User: The target is a STAS domain-containing protein from Nocardia.

Target sequence: MSSSRELPEPSNRSSMRPMDSLSVLVQREDMRSTAICMGEIDCATADQLYSAVIGALIDHTTETVEIDLTGVTFFGAAGLRVLSRLHDTAQRHSKTVTVDRISPAVRRVLAITGLEQLRHTPVRDGRL

Starting nanobody, with both chains numbered sequentially: EVQLVESGGGLVQAGGSLRLSCVASGINLRYDILAWYRQPPGNERDWVATILLKIKTYADSVKGRFTVSRDNAKNTLYLQMNSLEPEDTATYYCWDLEEDIWGQGTLVTVSS

Folding the sequences together gives this model.
Amino acid sequence: MSSSRELPEPSNRSSMRPMDSLSVLVQREDMRSTAICMGEIDCATADQLYSAVIGALIDHTTETVEIDLTGVTFFGAAGLRVLSRLHDTAQRHSKTVTVDRISPAVRRVLAITGLEQLRHTPVRDGRL
Amino acid sequence: EVQLVESGGGLVQAGGSLRLSCVASGINLRYDILAWYRQPPGNERDWVATILLKIKTYADSVKGRFTVSRDNAKNTLYLQMNSLEPEDTATYYCWDLEEDIWGQGTLVTVSS
Repeated sequence: MSSSRELPEPSNRSSMRPMDSLSVLVQREDMRSTAICMGEIDCATADQLYSAVIGALIDHTTETVEIDLTGVTFFGAAGLRVLSRLHDTAQRHSKTVTVDRISPAVRRVLAITGLEQLRHTPVRDGRL
Repeated sequence: EVQLVESGGGLVQAGGSLRLSCVASGINLRYDILAWYRQPPGNERDWVATILLKIKTYADSVKGRFTVSRDNAKNTLYLQMNSLEPEDTATYYCWDLEEDIWGQGTLVTVSS
């Protein structure tokens, strides 16, 4: 974690920064959680995404975390780095992170970098 | 102030090898997402390879023959090209995603 950014913004102040933030809602279902993202993923918000997904991923019963990026309006290099870190962490714990649903902004960045592999954690035993 | 400079291009026979370099100034390449693209004569730029931290990915047409790497001490991105084919003839460019900058290109010509 290169930058120590606050986890979910303090409740008293979250309403004062609606336009320049990232919202991550984690919904947990048995062995699977979904992190629903809305807003911008850049160097200012990437740690918030990482922390939210890691919190879900380390839960003892969780096997898979899906990241839903359909509400993401900006996705830069910091977002790609966070996905790389999340996949590395998931793989070390024999778990999976998937990114099945993405916005046009995310799709473009994955396409121009050739990093489509970041949409799914390779399972250590070869399972997809 | 940020600049990428490619070098190492030239004329090589099919089956030969060549190593391209991309030296950066004004930025530290260590954590950047870096790519090689190539532009064959009369064609659009095509993606070749990308490096992100430990991740390396390649276009199908070069997989197994090309290797991308980074030397952090020299702030330099490399492309090792082996088993070159005439279809690899192109101007090769390096690209930094964060800065959205390109080098000037280095020409590789592969003769049969």

Expert: All structures and binding outcomes discussed here are computed, not measured.

User: What does Y31→N + L52→F + L97→F do to the nanobody?

Expert: Originally, Y31 makes a backbone hydrogen bond to target R81, L52 rests on target L80, S84 and L115, and L97 meets target A77. The design ranks higher and becomes the current lead. N31 keeps the bond, F52 adds target R81, and F97 spreads across target G76, A77, L80, V109 and T113. That broader nonpolar coverage may help, though no mutation is tested alone.

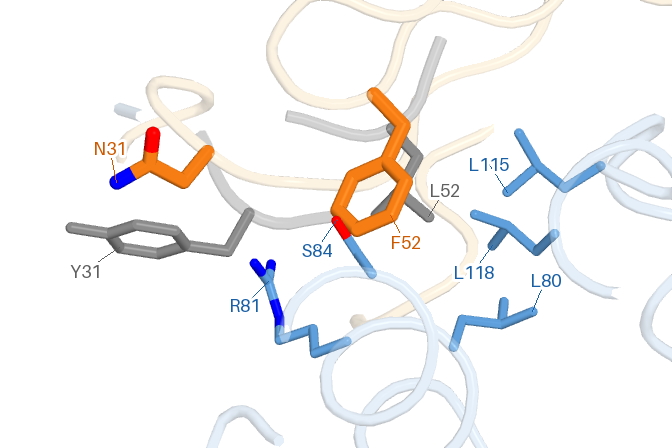
L52→F and Y31→N near target L80, R81 and L115, with old side chains gray, new ones orange and target residues blue. Dashes in these pictures mark polar contacts in a single prediction; only those that persist from model to model count as bonds in the text.

User: How about N31→T + D32→F + F97→H?

Expert: N31 bonds to target R81, D32 grazes it, and F97 covers the patch around target L80. This ranks far lower, with a different pose. T31 loses the bond, F32 finds no lasting partner, and H97 meets target F74, V109 and the F75 backbone. Histidine may be too polar for the original patch.

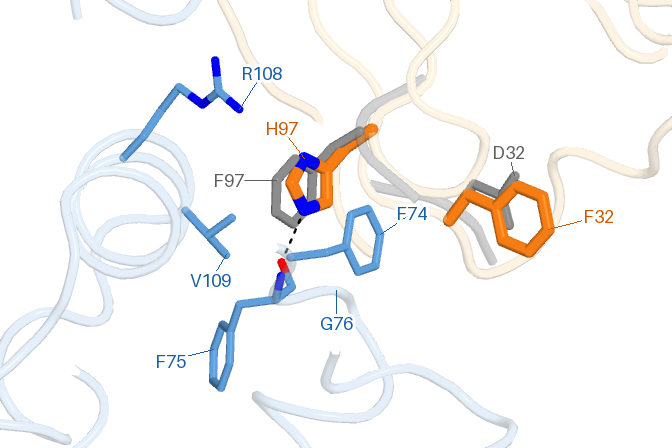
F97→H and D32→F near target F74, F75 and V109, with the old binder superimposed on the new pose.

User: And F97→K + E98→D?

Expert: Beside F97's patch, E98 touches target A77 and forms a salt bridge with target R81. Predicted binding is worse. D98 preserves the bridge, but K97 contacts only target T113, which points to the lost ring.

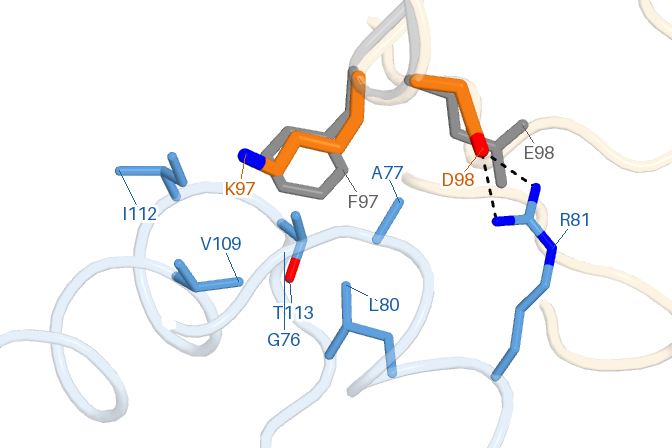
F97→K and E98→D beside target A77, R81 and T113.

User: What happens with I33→R + F52→Y + T57→I?

Expert: I33 and F52 both touch target L80, while T57 hydrogen-bonds to the target's G114 backbone. The combination is computed to be highly unfavorable, with no reliable pose. Charge near a nonpolar surface and a missing hydroxyl are possible causes.

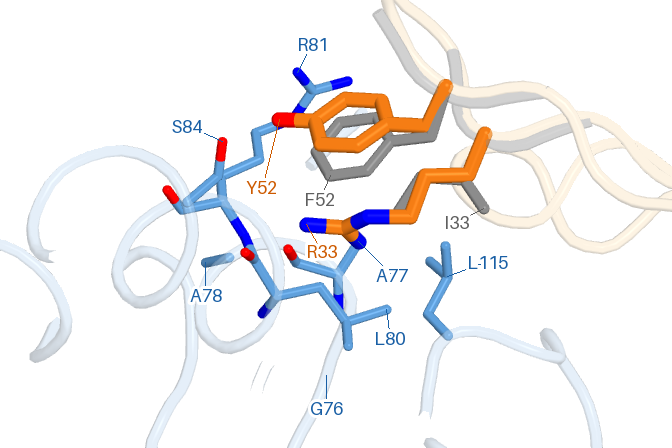
I33→R and F52→Y overlaid on the earlier pose, near target A77, L80 and L115.

User: What about I33→V + K56→R + T57→S?

Expert: I33 contacts target A77, L80 and T113, K56 has no consistent partner, and T57 bonds to target G114. This is predicted to bind better and becomes the current lead. V33 sits against target T113 and L115, R56 brushes target Q117, and S57 retains the bond. Binder I55 also reaches target L118. Smaller side chains of similar chemistry may settle more easily.

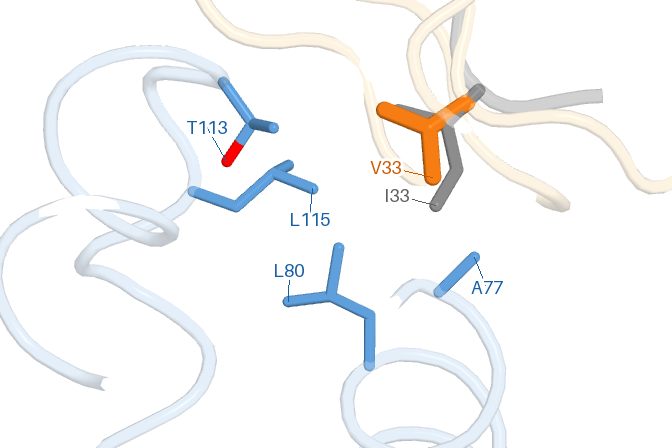
I33→V among target A77, L80, T113 and L115.

User: How does V33→Y + L53→Q + F97→I fare?

Expert: V33 and F97 both lean on target T113, and L53 skims target S84. It ranks far lower and cannot be placed reliably. Tyrosine may crowd position 33, while isoleucine lacks F97's flat face.

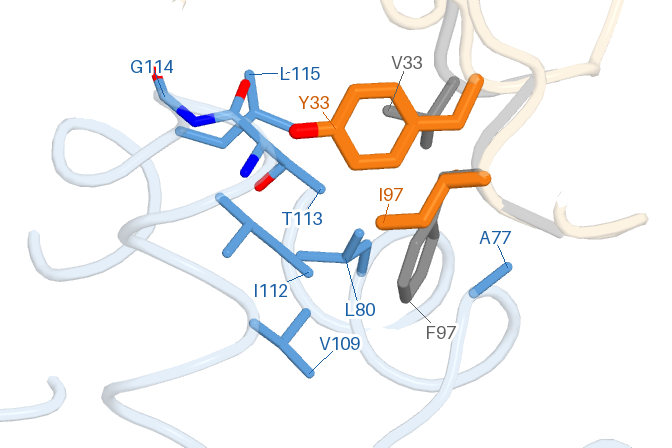
F97→I and V33→Y overlaid on the earlier pose, near target L80, V109 and T113.

User: And F52→W + L53→Y + R56→Y?

Expert: F52 contacts target L80, R81, L115 and L118, whereas L53 and R56 hardly engage. Binding is predicted to be much worse. Both tyrosines stay peripheral, W52 trades target L118 for S84, and binder N31 loses its bond to target R81. Tryptophan's bulk may displace its neighbors.

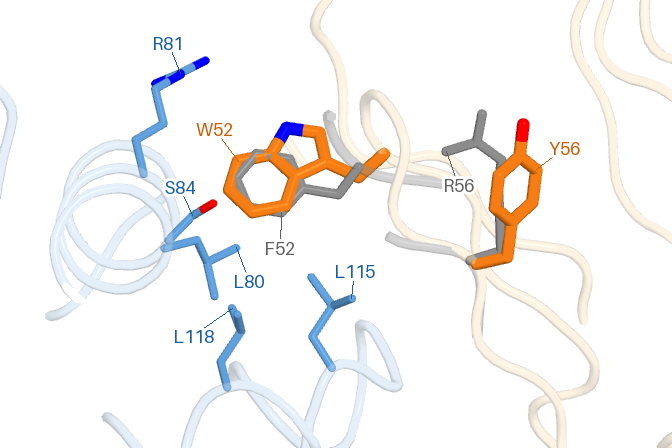
F52→W and R56→Y with target L80, R81, S84 and L118.

User: What comes of F52→Y + F97→L + E98→L?

Expert: Both phenylalanines touch target L80, and E98 pairs with target R81. The design ranks far lower. Its pose is uncertain, but losing both the ring at 97 and the charge at 98 could be costly.

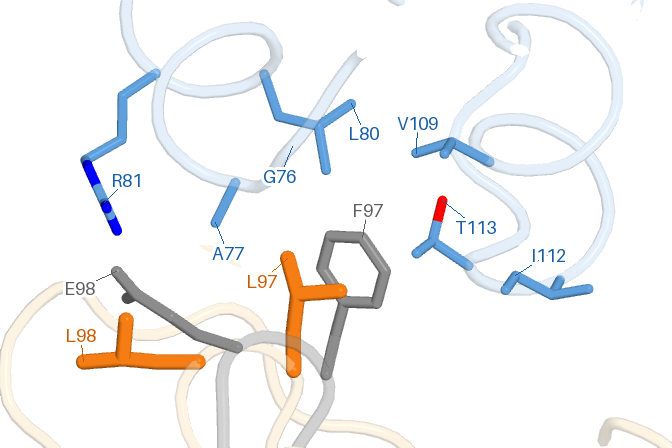
F97→L and E98→L overlaid on the earlier pose, near target A77, L80 and R81.

User: How about T50→S + F52→I + L53→Q?

Expert: T50 bonds to the target's T113 backbone and rests against its T113 and L115. F52 covers target L80, and L53 grazes target S84. These mutations are computed to be strongly unfavorable. S50 keeps its bond and Q53 gains one to target S84, but S50 loses packing on target T113, I52 loses target L118, and binder N31's bond disappears. The new bond apparently cannot offset the altered fit.

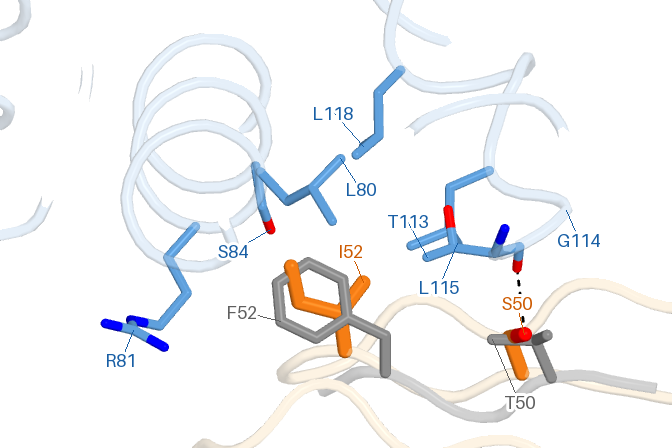
F52→I and T50→S near target L80, S84, T113 and L115.

User: What does N31→E + T50→R do?

Expert: N31 hydrogen-bonds to target R81, and T50 to target T113. The pair ranks much lower. E31 adds a salt bridge to target R81, but the pose shifts, breaking binder Y37's bond to the target's I112 backbone and binder W47's contact with target G114. Arginine is probably too long here.

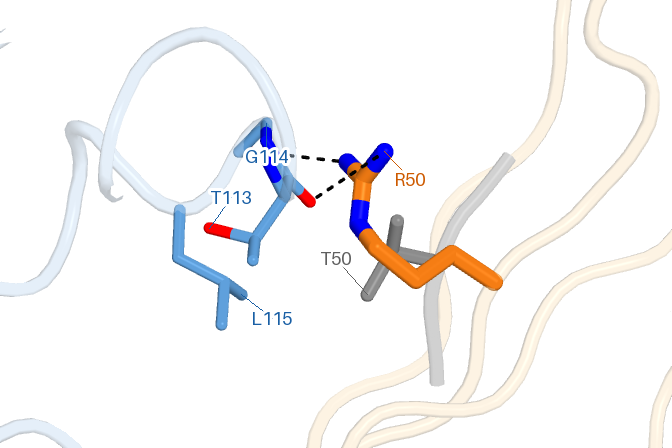
T50→R beside target T113, G114 and L115.

User: And T50→S + E98→M?

Expert: T50 nestles against target T113 and L115, and E98 pairs with target R81. Predicted binding is far worse. S50 keeps only its hydrogen bond, and M98 touches target A77 with no salt bridge. The missing methyl, the missing charge or both may matter.

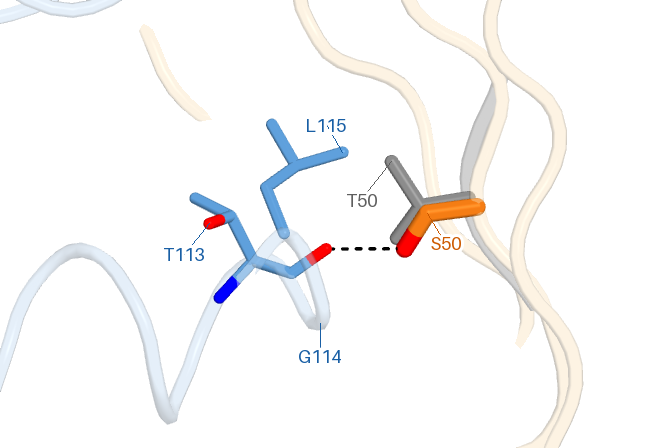
T50→S next to target T113, G114 and L115.

User: How does S57→G + W95→Y compare?

Expert: S57 bonds to target G114, while W95 lies on target I112 and T113. It ranks far below the current lead. G57 loses the bond and Y95 makes no sustained contact. Binder W47 and R56 gain hydrogen bonds, but these seem a poor exchange for the serine hydroxyl and the larger ring.

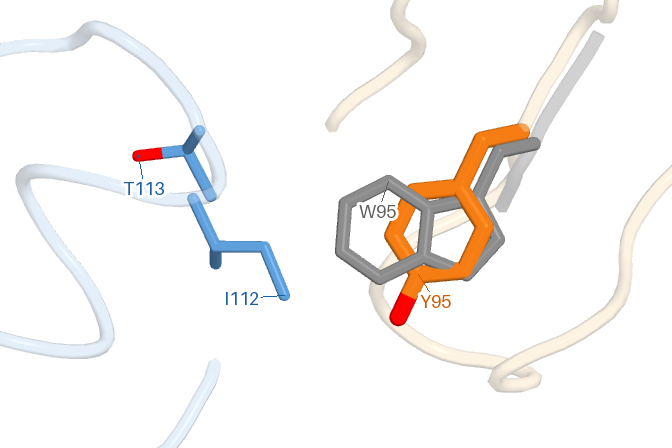
W95→Y beside target I112 and T113.

User: What about V33→T + F52→W?

Expert: V33 and F52 share target L115. The change is computed to be very unfavorable, leaving no dependable pose to explain why. Polarity at 33 or bulk at 52 might suit this nonpolar surface poorly.

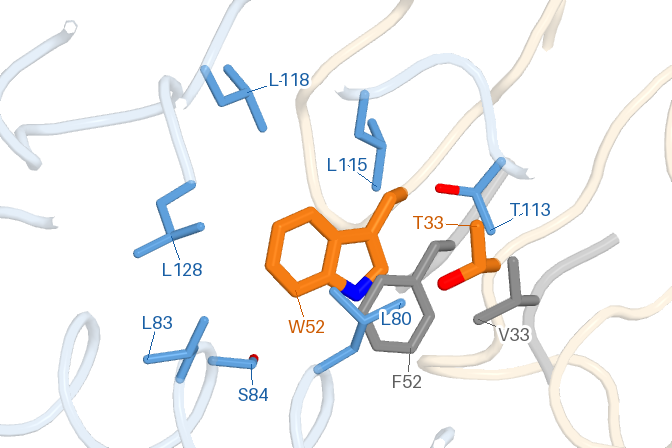
F52→W and V33→T near target L80, T113 and L115.

User: And F52→L + E98→D?

Expert: F52 touches target L80, R81, L115 and L118, and E98 meets target A77 and R81. This ranks higher, making it the current lead. L52, the starting residue, swaps target L118 for S84, and D98 keeps the salt bridge. Binder W47 gains packing and a backbone bond at target T113, while binder V33 moves onto target L80. The smaller pair may let the framework seat better.

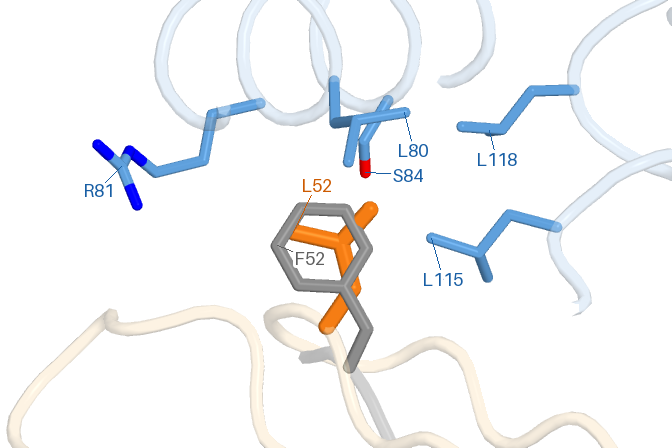
F52→L among target L80, R81, S84 and L115.

User: What happens with T50→I + L52→F + F97→H?

Expert: T50 bonds to target T113, and L52 and F97 share target L80. It is predicted to bind far worse, with no trustworthy pose. Earlier leads tolerate F52, so suspicion falls on the lost hydroxyl at 50 and the polar ring at 97.

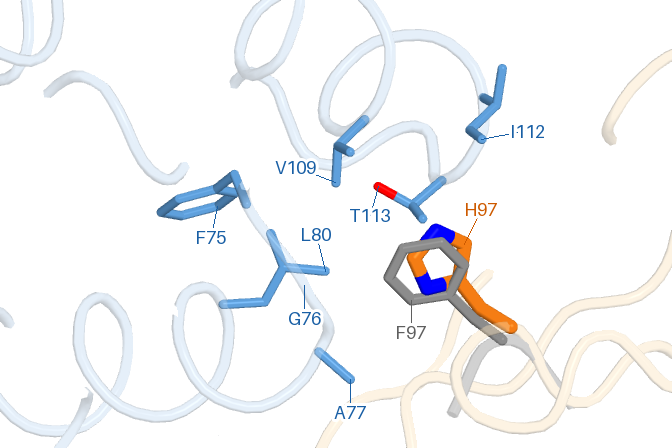
F97→H overlaid on the earlier pose, near target A77, L80 and V109.

User: How about L52→V + L53→N?

Expert: L52 contacts target L80, R81, S84 and L115, and L53 now leans on target R81. The design ranks lower. N53 hydrogen-bonds to target S84 and the R81 backbone, but V52 no longer reaches target L80. That nonpolar contact may be worth more than bonds that compete with water.

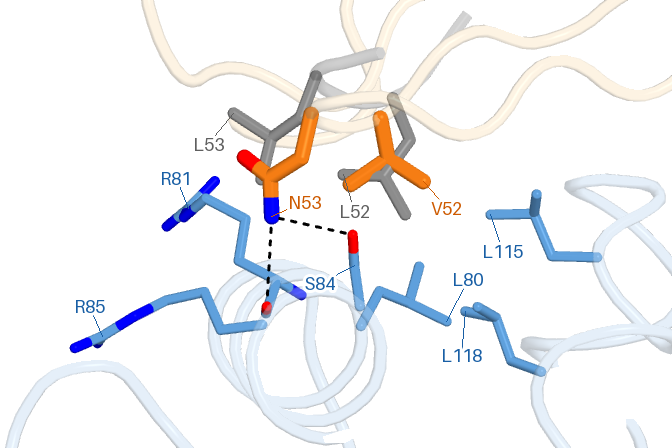
L52→V and L53→N near target L80, R81 and S84.

User: And S57→L + D98→Q?

Expert: S57 bonds to target G114, and D98 pairs with target R81. Computed binding is much worse, and the pose is unresolved. Plausibly this is because leucine's side chain cannot hydrogen-bond and glutamine cannot form a salt bridge.

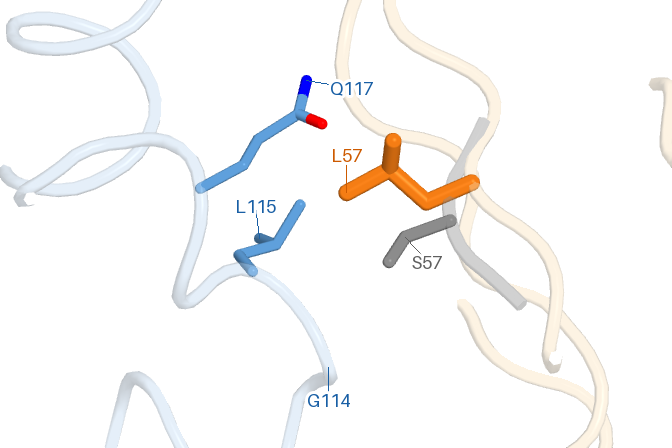
S57→L beside target G114, L115 and Q117.

User: What does D32→M + R56→E + F97→S do?

Expert: D32 and R56 make only glancing contacts, while F97 spans target G76, A77, L80, V109 and T113. This ranks lower. M32 and E56 remain marginal, and S97 merely brushes target A77 and T113, so lost aromatic packing is the likeliest cause.

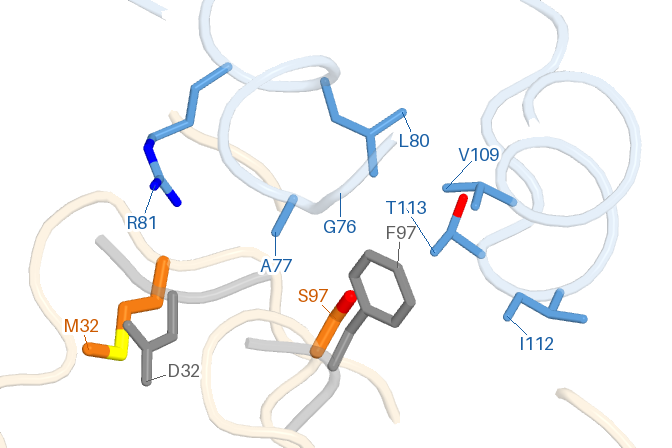
F97→S and D32→M near target A77, L80, R81 and T113.

User: Which design is best overall, and what does this target want?

Expert: The best is the current lead: EVQLVESGGGLVQAGGSLRLSCVASGINLRNDVLAWYRQPPGNERDWVATILLKIRSYADSVKGRFTVSRDNAKNTLYLQMNSLEPEDTATYYCWDFDEDIWGQGTLVTVSS

It carries Y31→N + I33→V + K56→R + T57→S + L97→F + E98→D and ranks far higher than the start, with a confidently predicted interface.

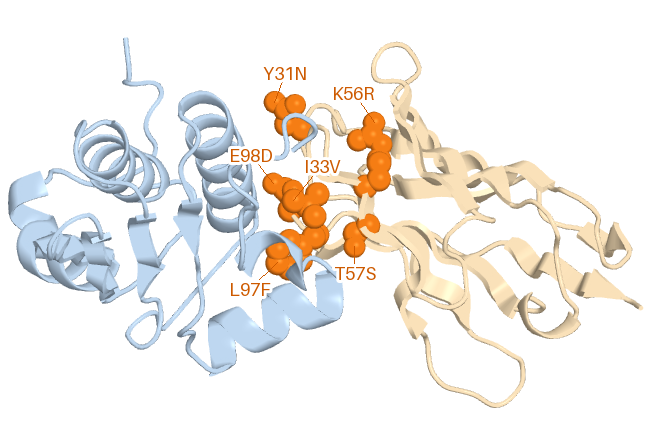
The final complex, target pale blue and binder pale orange, with side chains that differ from the start as orange spheres.

Because the mutations come in groups, preferences at single positions are inferred. The predictions favor closely fitted nonpolar side chains: phenylalanine at binder 97 over target A77, L80 and V109, leucine at 52 against target L80 and L115, a compact valine at 33, and tryptophan at 95 on target I112.

They also favor hydrogen bonds from binder Y37, W47, T50 and S57 to the target backbone from I112 to G114. Target R81 is best met by an acid at binder 98 and a backbone bond from 31, while binder K54 pairs with target D88.

The predictions disfavor designs with bulky or polar residues at 33, tryptophan, tyrosine or beta-branched residues at 52, no hydroxyl at 57, a neutral residue at 98, or replacements for T50, W95 or F97. Extra polar contacts from 31 or 53 do not appear to repay a disturbed central fit.